Client: What is the target?

Consultant: It is a retrotransposon Copia-like N-terminal domain-containing protein from Pentapetalae, possibly just one domain of it. The site is mostly helical, with a few loops, and mixes hydrophobic side chains with charged ones.

Client: The target sequence is: MLTNTMASSAPVPTNLHSHASSVPLLNGTNFSEWRENVEFTLGVLDLDLALTSEKPPELNDKSTKEDKELHKLWEKSNRLSLMFMRMTISANIKSSLLQRN

Our starting minibinder, 87 residues long, is: MSLKELLKKYSKPQLIFILEERIKEEREEEGGGEEDEERLELAASLAAQAVLMYEEAADDDEDDEEAEEELEEAVDYAINVARQPRN

In silico complex, binder last:
């Protein structure tokens, strides 16, 4: 009996692409809505460290294990949040910028 | 604080939020209204797009300087959009 196949299904992947589809595209009229959705989504994914804290100091010989872990987490947040935001930009804004001159 | 200094201290995502606050402060000093809100949304969107489309050259210092100048110009444009009473 295969009635438990739903229980054996993997959870919905938590990749950035699937989450980006739930955020309205930034289009020049909706920055506030876009920002709220981006902040919420990245917070749920635990990727908002780079949005809320300054870049940690460069690592050196005196860096602790905790310093190294913080730097790693911050860099991950920075890279993935930037990727997420780029996926949520409307091509229409890009065309508008090219026409401003 | 200059855009170059901001890029060293903050992530690009956080810089977008910092620029939004700067844009709001610029507009509040000149007075506000419903039409100002639409211009603030546009200005913040333009600044965000500029920051997000900014690509650092790998390790080439000369490419970094040109890219930073292009970003600075785009950010200045976005701030100027927020200052204009109407277009």
């Amino acid at each position: 009996m295969l009635t438990n196949t739903m229980a054996s299904s993997a959870p919905v992947p938590t990749n950035l692409h699937s989450h980006a589809s739930s955020v309205p595209l930034l289009n020049g009229t909706n920055f506030s809505e876009w920002r709220e959705n981006v902040e919420f989504t990245l917070g749920v994914l635990d990727l908002d460290l780079a949005l809320t804290s300054e870049k940690p100091p460069e690592l050196n010989d005196k860096s602790t294990k905790e310093d190294k872990e913080l730097h790693k987490l911050w860099e991950k947040s920075n890279r993935l949040s930037l990727m997420f935001m780029r996926m949520t930009i409307s091509a229409n804004i890009k065309s508008s910028l090219l026409q401003r001159n | 604080m200059s855009l170059k200094e901001l890029l060293k201290k903050y992530s690009k995502p956080q810089l977008i939020f910092i620029l939004e606050e700067r844009i709001k402060e610029e507009r509040e000093e000149e007075g506000g209204g419903e039409e100002d809100e639409e211009r603030l949304e546009l200005a913040a969107s333009l600044a965000a797009q500029a920051v997000l489309m900014y690509e650092e050259a790998a390790d080439d210092d000369e490419d970094d300087e040109e890219a930073e100048e292009e970003l600075e110009e785009a950010v200045d444009y976005a701030i100027n959009v927020a200052r204009q009473p109407r277009n």

Consultant: All structures and binding outcomes here are computed predictions, and none has been measured. Each swap is in the binder, and each mutant is compared with the reference, the best design so far.

Client: What do A44L and S45N do together?

Consultant: The mutant comes out behind in the prediction. Leucine touches target F31 as alanine does, and asparagine adds a hydrogen bond to the backbone of target G28, while binder L42 loses its own bond there. Both swaps add bulk, so crowding is plausible, but neither can be singled out.

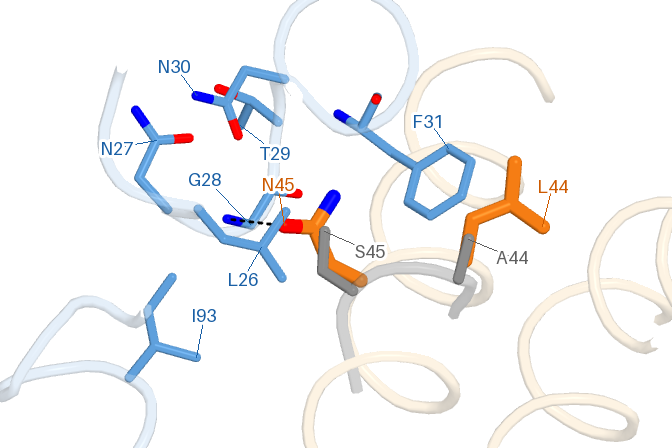
A44L and S45N near target L26, G28 and F31, with old side chains gray, new ones orange and target residues blue. The close-ups each come from a single predicted structure, whose polar contacts are dashed; the discussion ignores those that don't recur across predictions.

Client: How about S11T with L46M?

Consultant: Predicted affinity falls sharply. Threonine keeps serine's hydrogen bond to the backbone of target A50 and still meets W74, but no longer nestles against A50. Methionine only grazes target L97, which leucine rests against. Either loosened fit could be responsible.

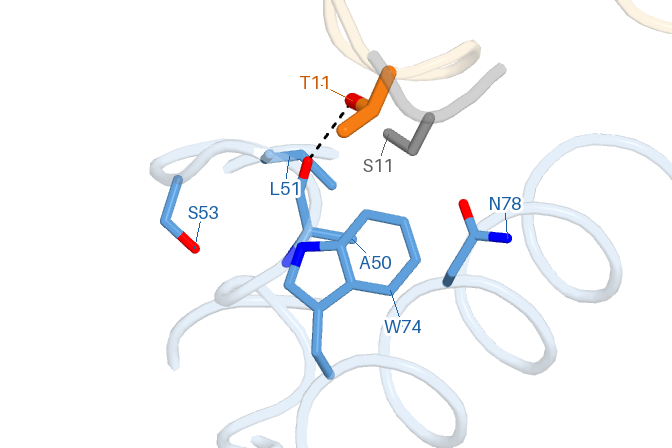
S11T beside target A50 and W74.

Client: And L42Y?

Consultant: It is a better predicted binder and becomes the reference. Tyrosine preserves leucine's backbone hydrogen bond and contact with target G28, and also reaches target S96 with a hydrogen bond. The larger aromatic side chain may help by spanning the two. Elsewhere, binder E70 gains a salt bridge to target R100.

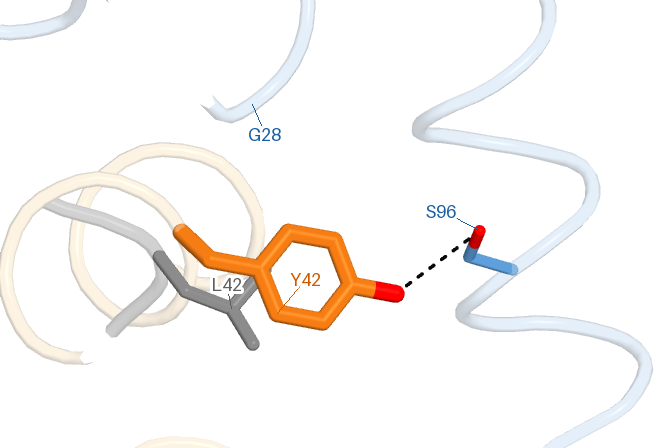
L42Y with target G28 and S96.

Client: What happens with I16V and E68F?

Consultant: Predicted affinity rises, so both join Y42 in the reference. In helix 2, valine keeps isoleucine's contact with target W34 and trades F31 for M85, while binder F17 gains target W34 and V38. The smaller residue may let this helix settle more closely. Position 68 has no lasting target contact in either form, but the pair cannot be separated for credit.

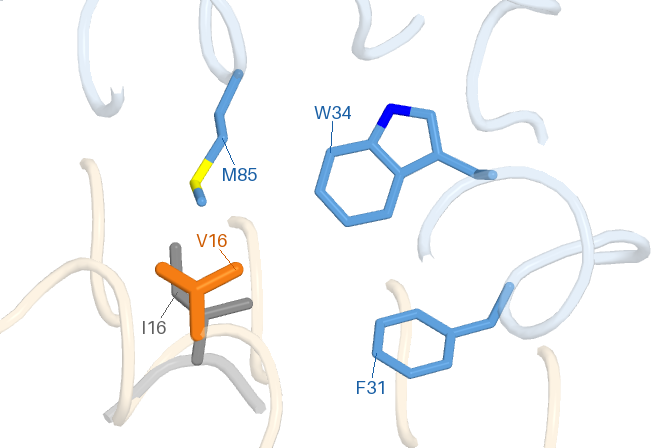
I16V among target F31, W34 and M85.

Client: What about Q14L with A44M?

Consultant: This pair is a poorer predicted binder. Leucine stays against target L51 but cannot make glutamine's side-chain hydrogen bond to that backbone. Methionine meets only target F31, as alanine does, and binder F17 loses target W34 and V38. Either swap might contribute.

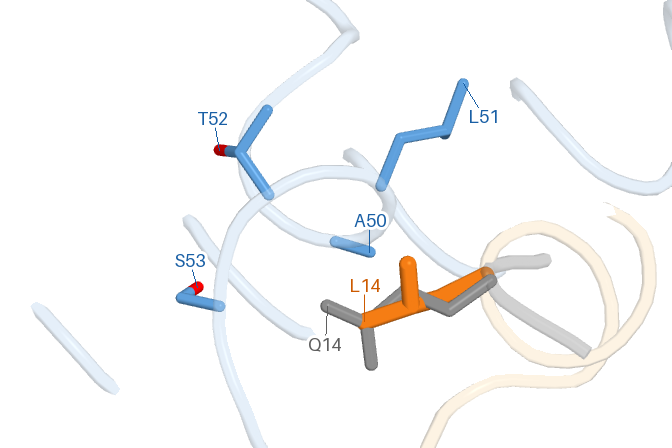
Q14L beside target L51.

Client: And A44M alone?

Consultant: It comes out behind in the prediction, so Q14L is not needed for a loss. Position 44 still touches target F31, and binder F17 again parts from target W34 and V38. Taken with the leucine mutant, this suggests little room beyond alanine's methyl group.

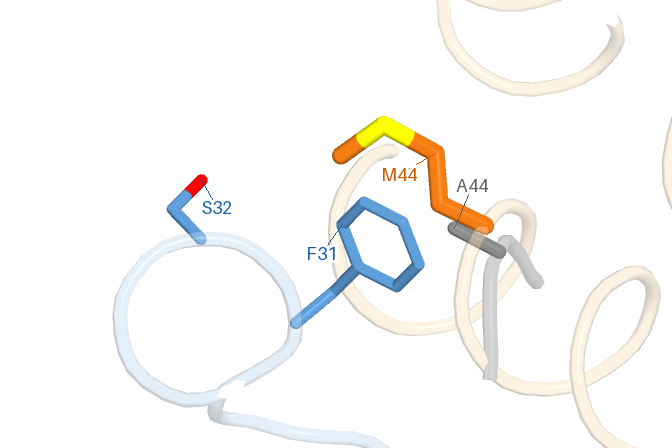
A44M near target F31 and S32.

Client: How do D36G and E55D fare?

Consultant: Predicted affinity holds about level, and the reference stays. Loop position 36 makes no persistent target contact before or after. The shorter aspartate at 55 keeps the salt bridge to target R86 but loses L82, a contact that seems dispensable.

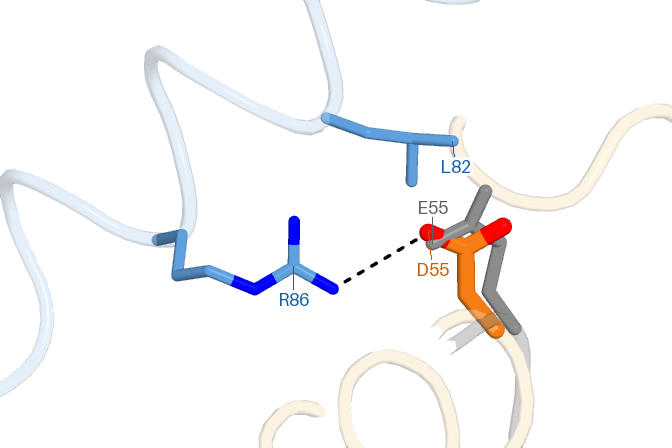
E55D with target L82 and R86.

Client: What does A74L do, in helix 4?

Consultant: Predicted affinity falls. Alanine skims target L97 and R100, and leucine merely skims L98 instead. Farther off, binder P13 loses target N78, and binder F17 loses W34 and V38. The bulk may shift the binder without adding useful contact.

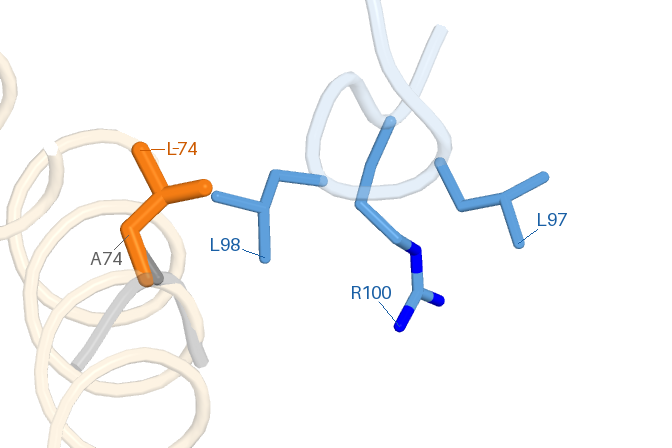
A74L near target L97, L98 and R100.

Client: And L52T, in helix 3?

Consultant: It comes out far behind in the prediction. Leucine lies against target M85 and R86, with a backbone hydrogen bond to R86. Threonine touches L82, R86 and I89, giving up M85 and that bond. A small polar side chain probably covers this largely greasy patch poorly.

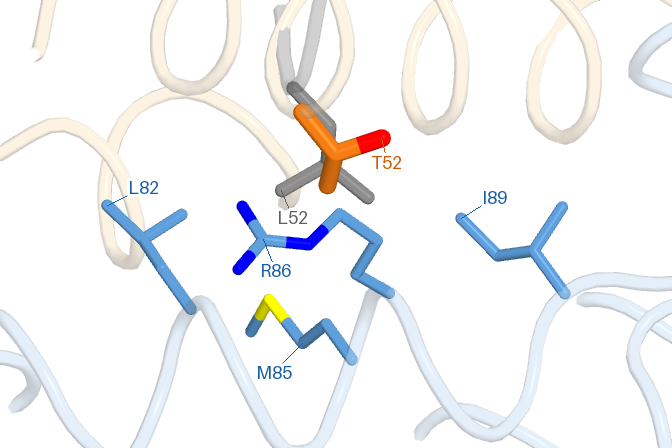
L52T among target L82, M85, R86 and I89.

Client: What does Y42F show?

Consultant: The prediction is about even, so tyrosine stays. Phenylalanine keeps the interactions with target G28 and leans on S96 without a hydrogen bond. That suggests the ring matters more than the hydroxyl.

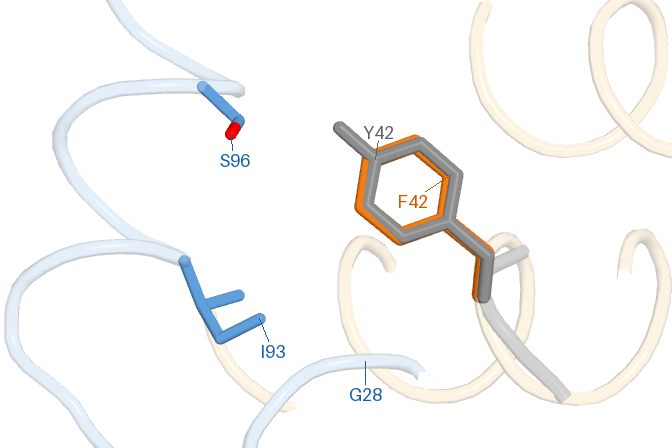
Y42F with target G28, I93 and S96.

Client: Suppose we combine L7I with A74L?

Consultant: The result is a poorer predicted binder. Position 7 goes from no regular contact to brushing target K55. L74 now sits properly against target L97, yet binder P13 and F17 lose the same contacts as with A74L alone. Even a real hydrophobic contact here apparently fails to compensate.

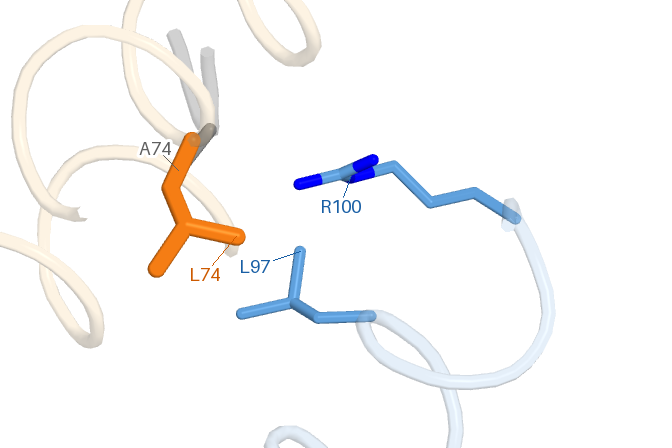
A74L near target L97 and R100.

Client: How about A50V and E56S?

Consultant: Predicted affinity falls steeply. Valine loses alanine's faint touch on target L97, and uncharged serine gives up glutamate's salt bridge to target R86. The lost charge pair could matter, as could a branched valine within helix 3, but their effects are entangled.

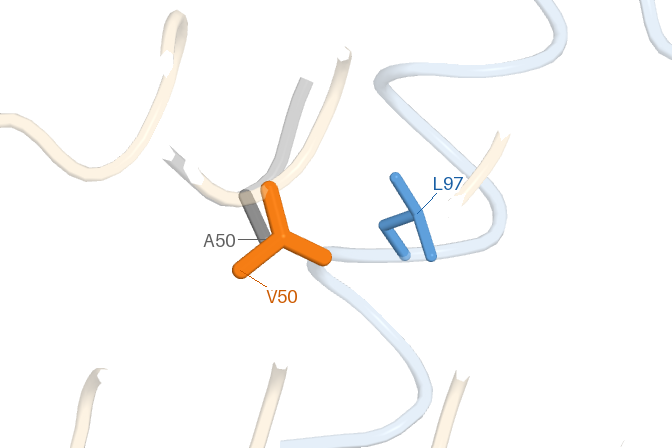
A50V near target L97.

Client: And E55Q?

Consultant: Predicted affinity is essentially unchanged, so it is not kept. Glutamine retains the contact with target L82 but loses the salt bridge to R86. That bridge looks optional, perhaps because binder E56 also pairs with this arginine.

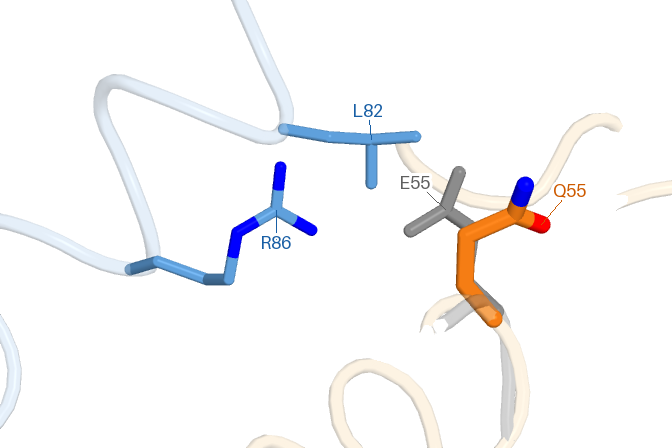
E55Q beside target L82 and R86.

Client: What about M53Q?

Consultant: It ties roughly with the reference in the prediction and is set aside. Methionine only brushes target K94, L97 and L98, and glutamine brushes the two leucines. So little contact may explain why a polar replacement is tolerated.

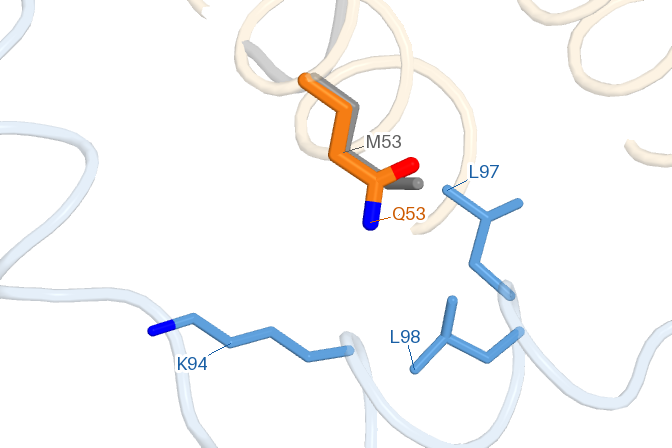
M53Q near target K94, L97 and L98.

Client: What does S11K do?

Consultant: It is a much poorer predicted binder. Lysine still touches target W74 but loses serine's hydrogen bond to the backbone of A50. The threonine mutant, with its accompanying swap, keeps that bond and also fares badly, so this loop position may need small size as well as a hydroxyl.

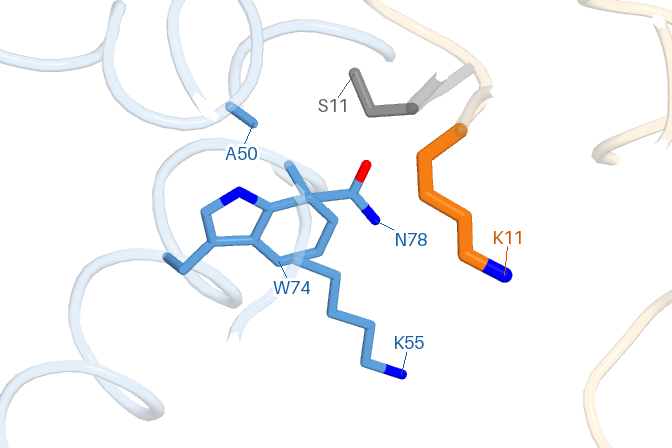
S11K near target A50 and W74.

Client: And L52I with E73Q?

Consultant: The prediction hardly moves, and the reference stands. Isoleucine keeps contact with target R86 but loses M85 and the backbone hydrogen bond, while glutamine turns a salt bridge with target R100 into a glancing touch. Threonine loses the same things at 52, so hydrophobic bulk seems a likelier requirement than those particular contacts.

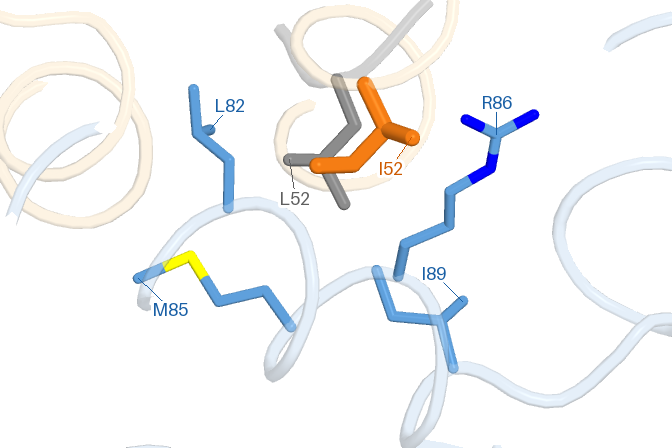
L52I among target L82, M85, R86 and I89.

Client: How does Y77D fare?

Consultant: It comes out behind in the prediction. Tyrosine lies along target R100, whereas aspartate makes no lasting contact despite its complementary charge. It is probably too short to replace a broad ring against the arginine.

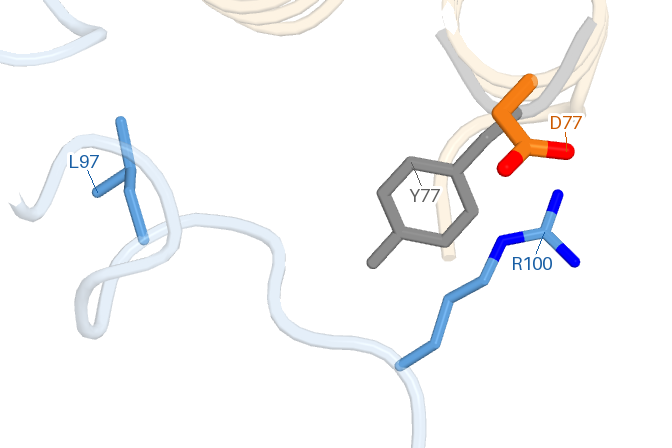
Y77D near target L97 and R100.

Client: What about L52E?

Consultant: Predicted affinity falls a long way. The binder cannot be placed reliably, so glutamate's contacts are unknown. Putting a charge where leucine meets target M85 and R86 is plausibly costly, in line with a hydrophobic preference here.

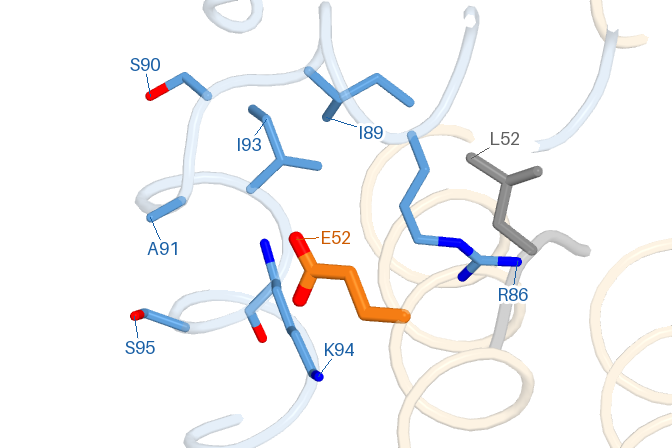
L52E laid onto the earlier design's pose, near target R86, I89 and I93.

Client: And F17W?

Consultant: Predicted affinity stays about the same, so phenylalanine remains. Tryptophan keeps target W34, R35, V38, E39, L51 and M85, adding F31 and a hydrogen bond to E39. Binder V16 loses target M85 and binder P13 loses N78, which may offset those gains.

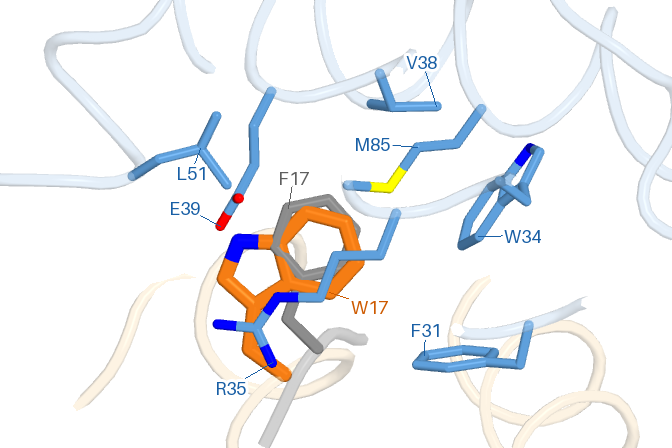
F17W among target F31, W34, R35, V38, E39, L51 and M85.

Client: Which design is best overall?

Consultant: The one carrying I16V, L42Y and E68F. It is a far better predicted binder than the start, and its interface is modelled with confidence.

Its sequence is: MSLKELLKKYSKPQLVFILEERIKEEREEEGGGEEDEERLEYAASLAAQAVLMYEEAADDDEDDEEAFEELEEAVDYAINVARQPRN

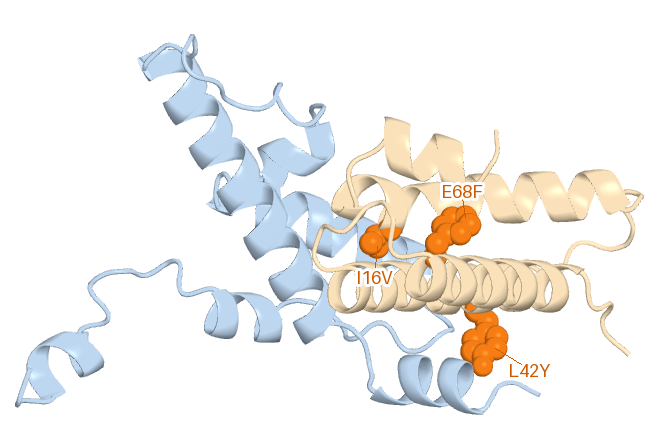
The final complex, with the target pale blue, the binder pale orange and side chains that differ from the start as orange spheres.

Client: So what does this target want from a binder?

Consultant: The predictions favor close hydrophobic fit along binder helices 2 and 3, edged with polar contacts. That means an aromatic at 17 against target W34, V38, L51 and M85, an aromatic at 42 between target G28 and S96, and leucine or isoleucine at 52 by target R86. They also favor serine at 11 for the backbone of target A50, and tyrosine at 77 along target R100.

Valine at 16, phenylalanine at 68, glutamine at 14, leucine at 46, alanine at 50 and glutamate at 56 are worth keeping, though their evidence comes from paired swaps. Binder E41 hydrogen-bonds to target F31 and S32, and binder Q49 rests on target I93, K94 and L97, but neither is varied. Positions 53 and 55 look tolerant.

The predictions argue against added bulk at 11, 44 and 74, a small polar or acidic residue at 52, and aspartate at 77. An extra hydrogen bond or contact does not by itself improve predicted binding, especially when others loosen to make room.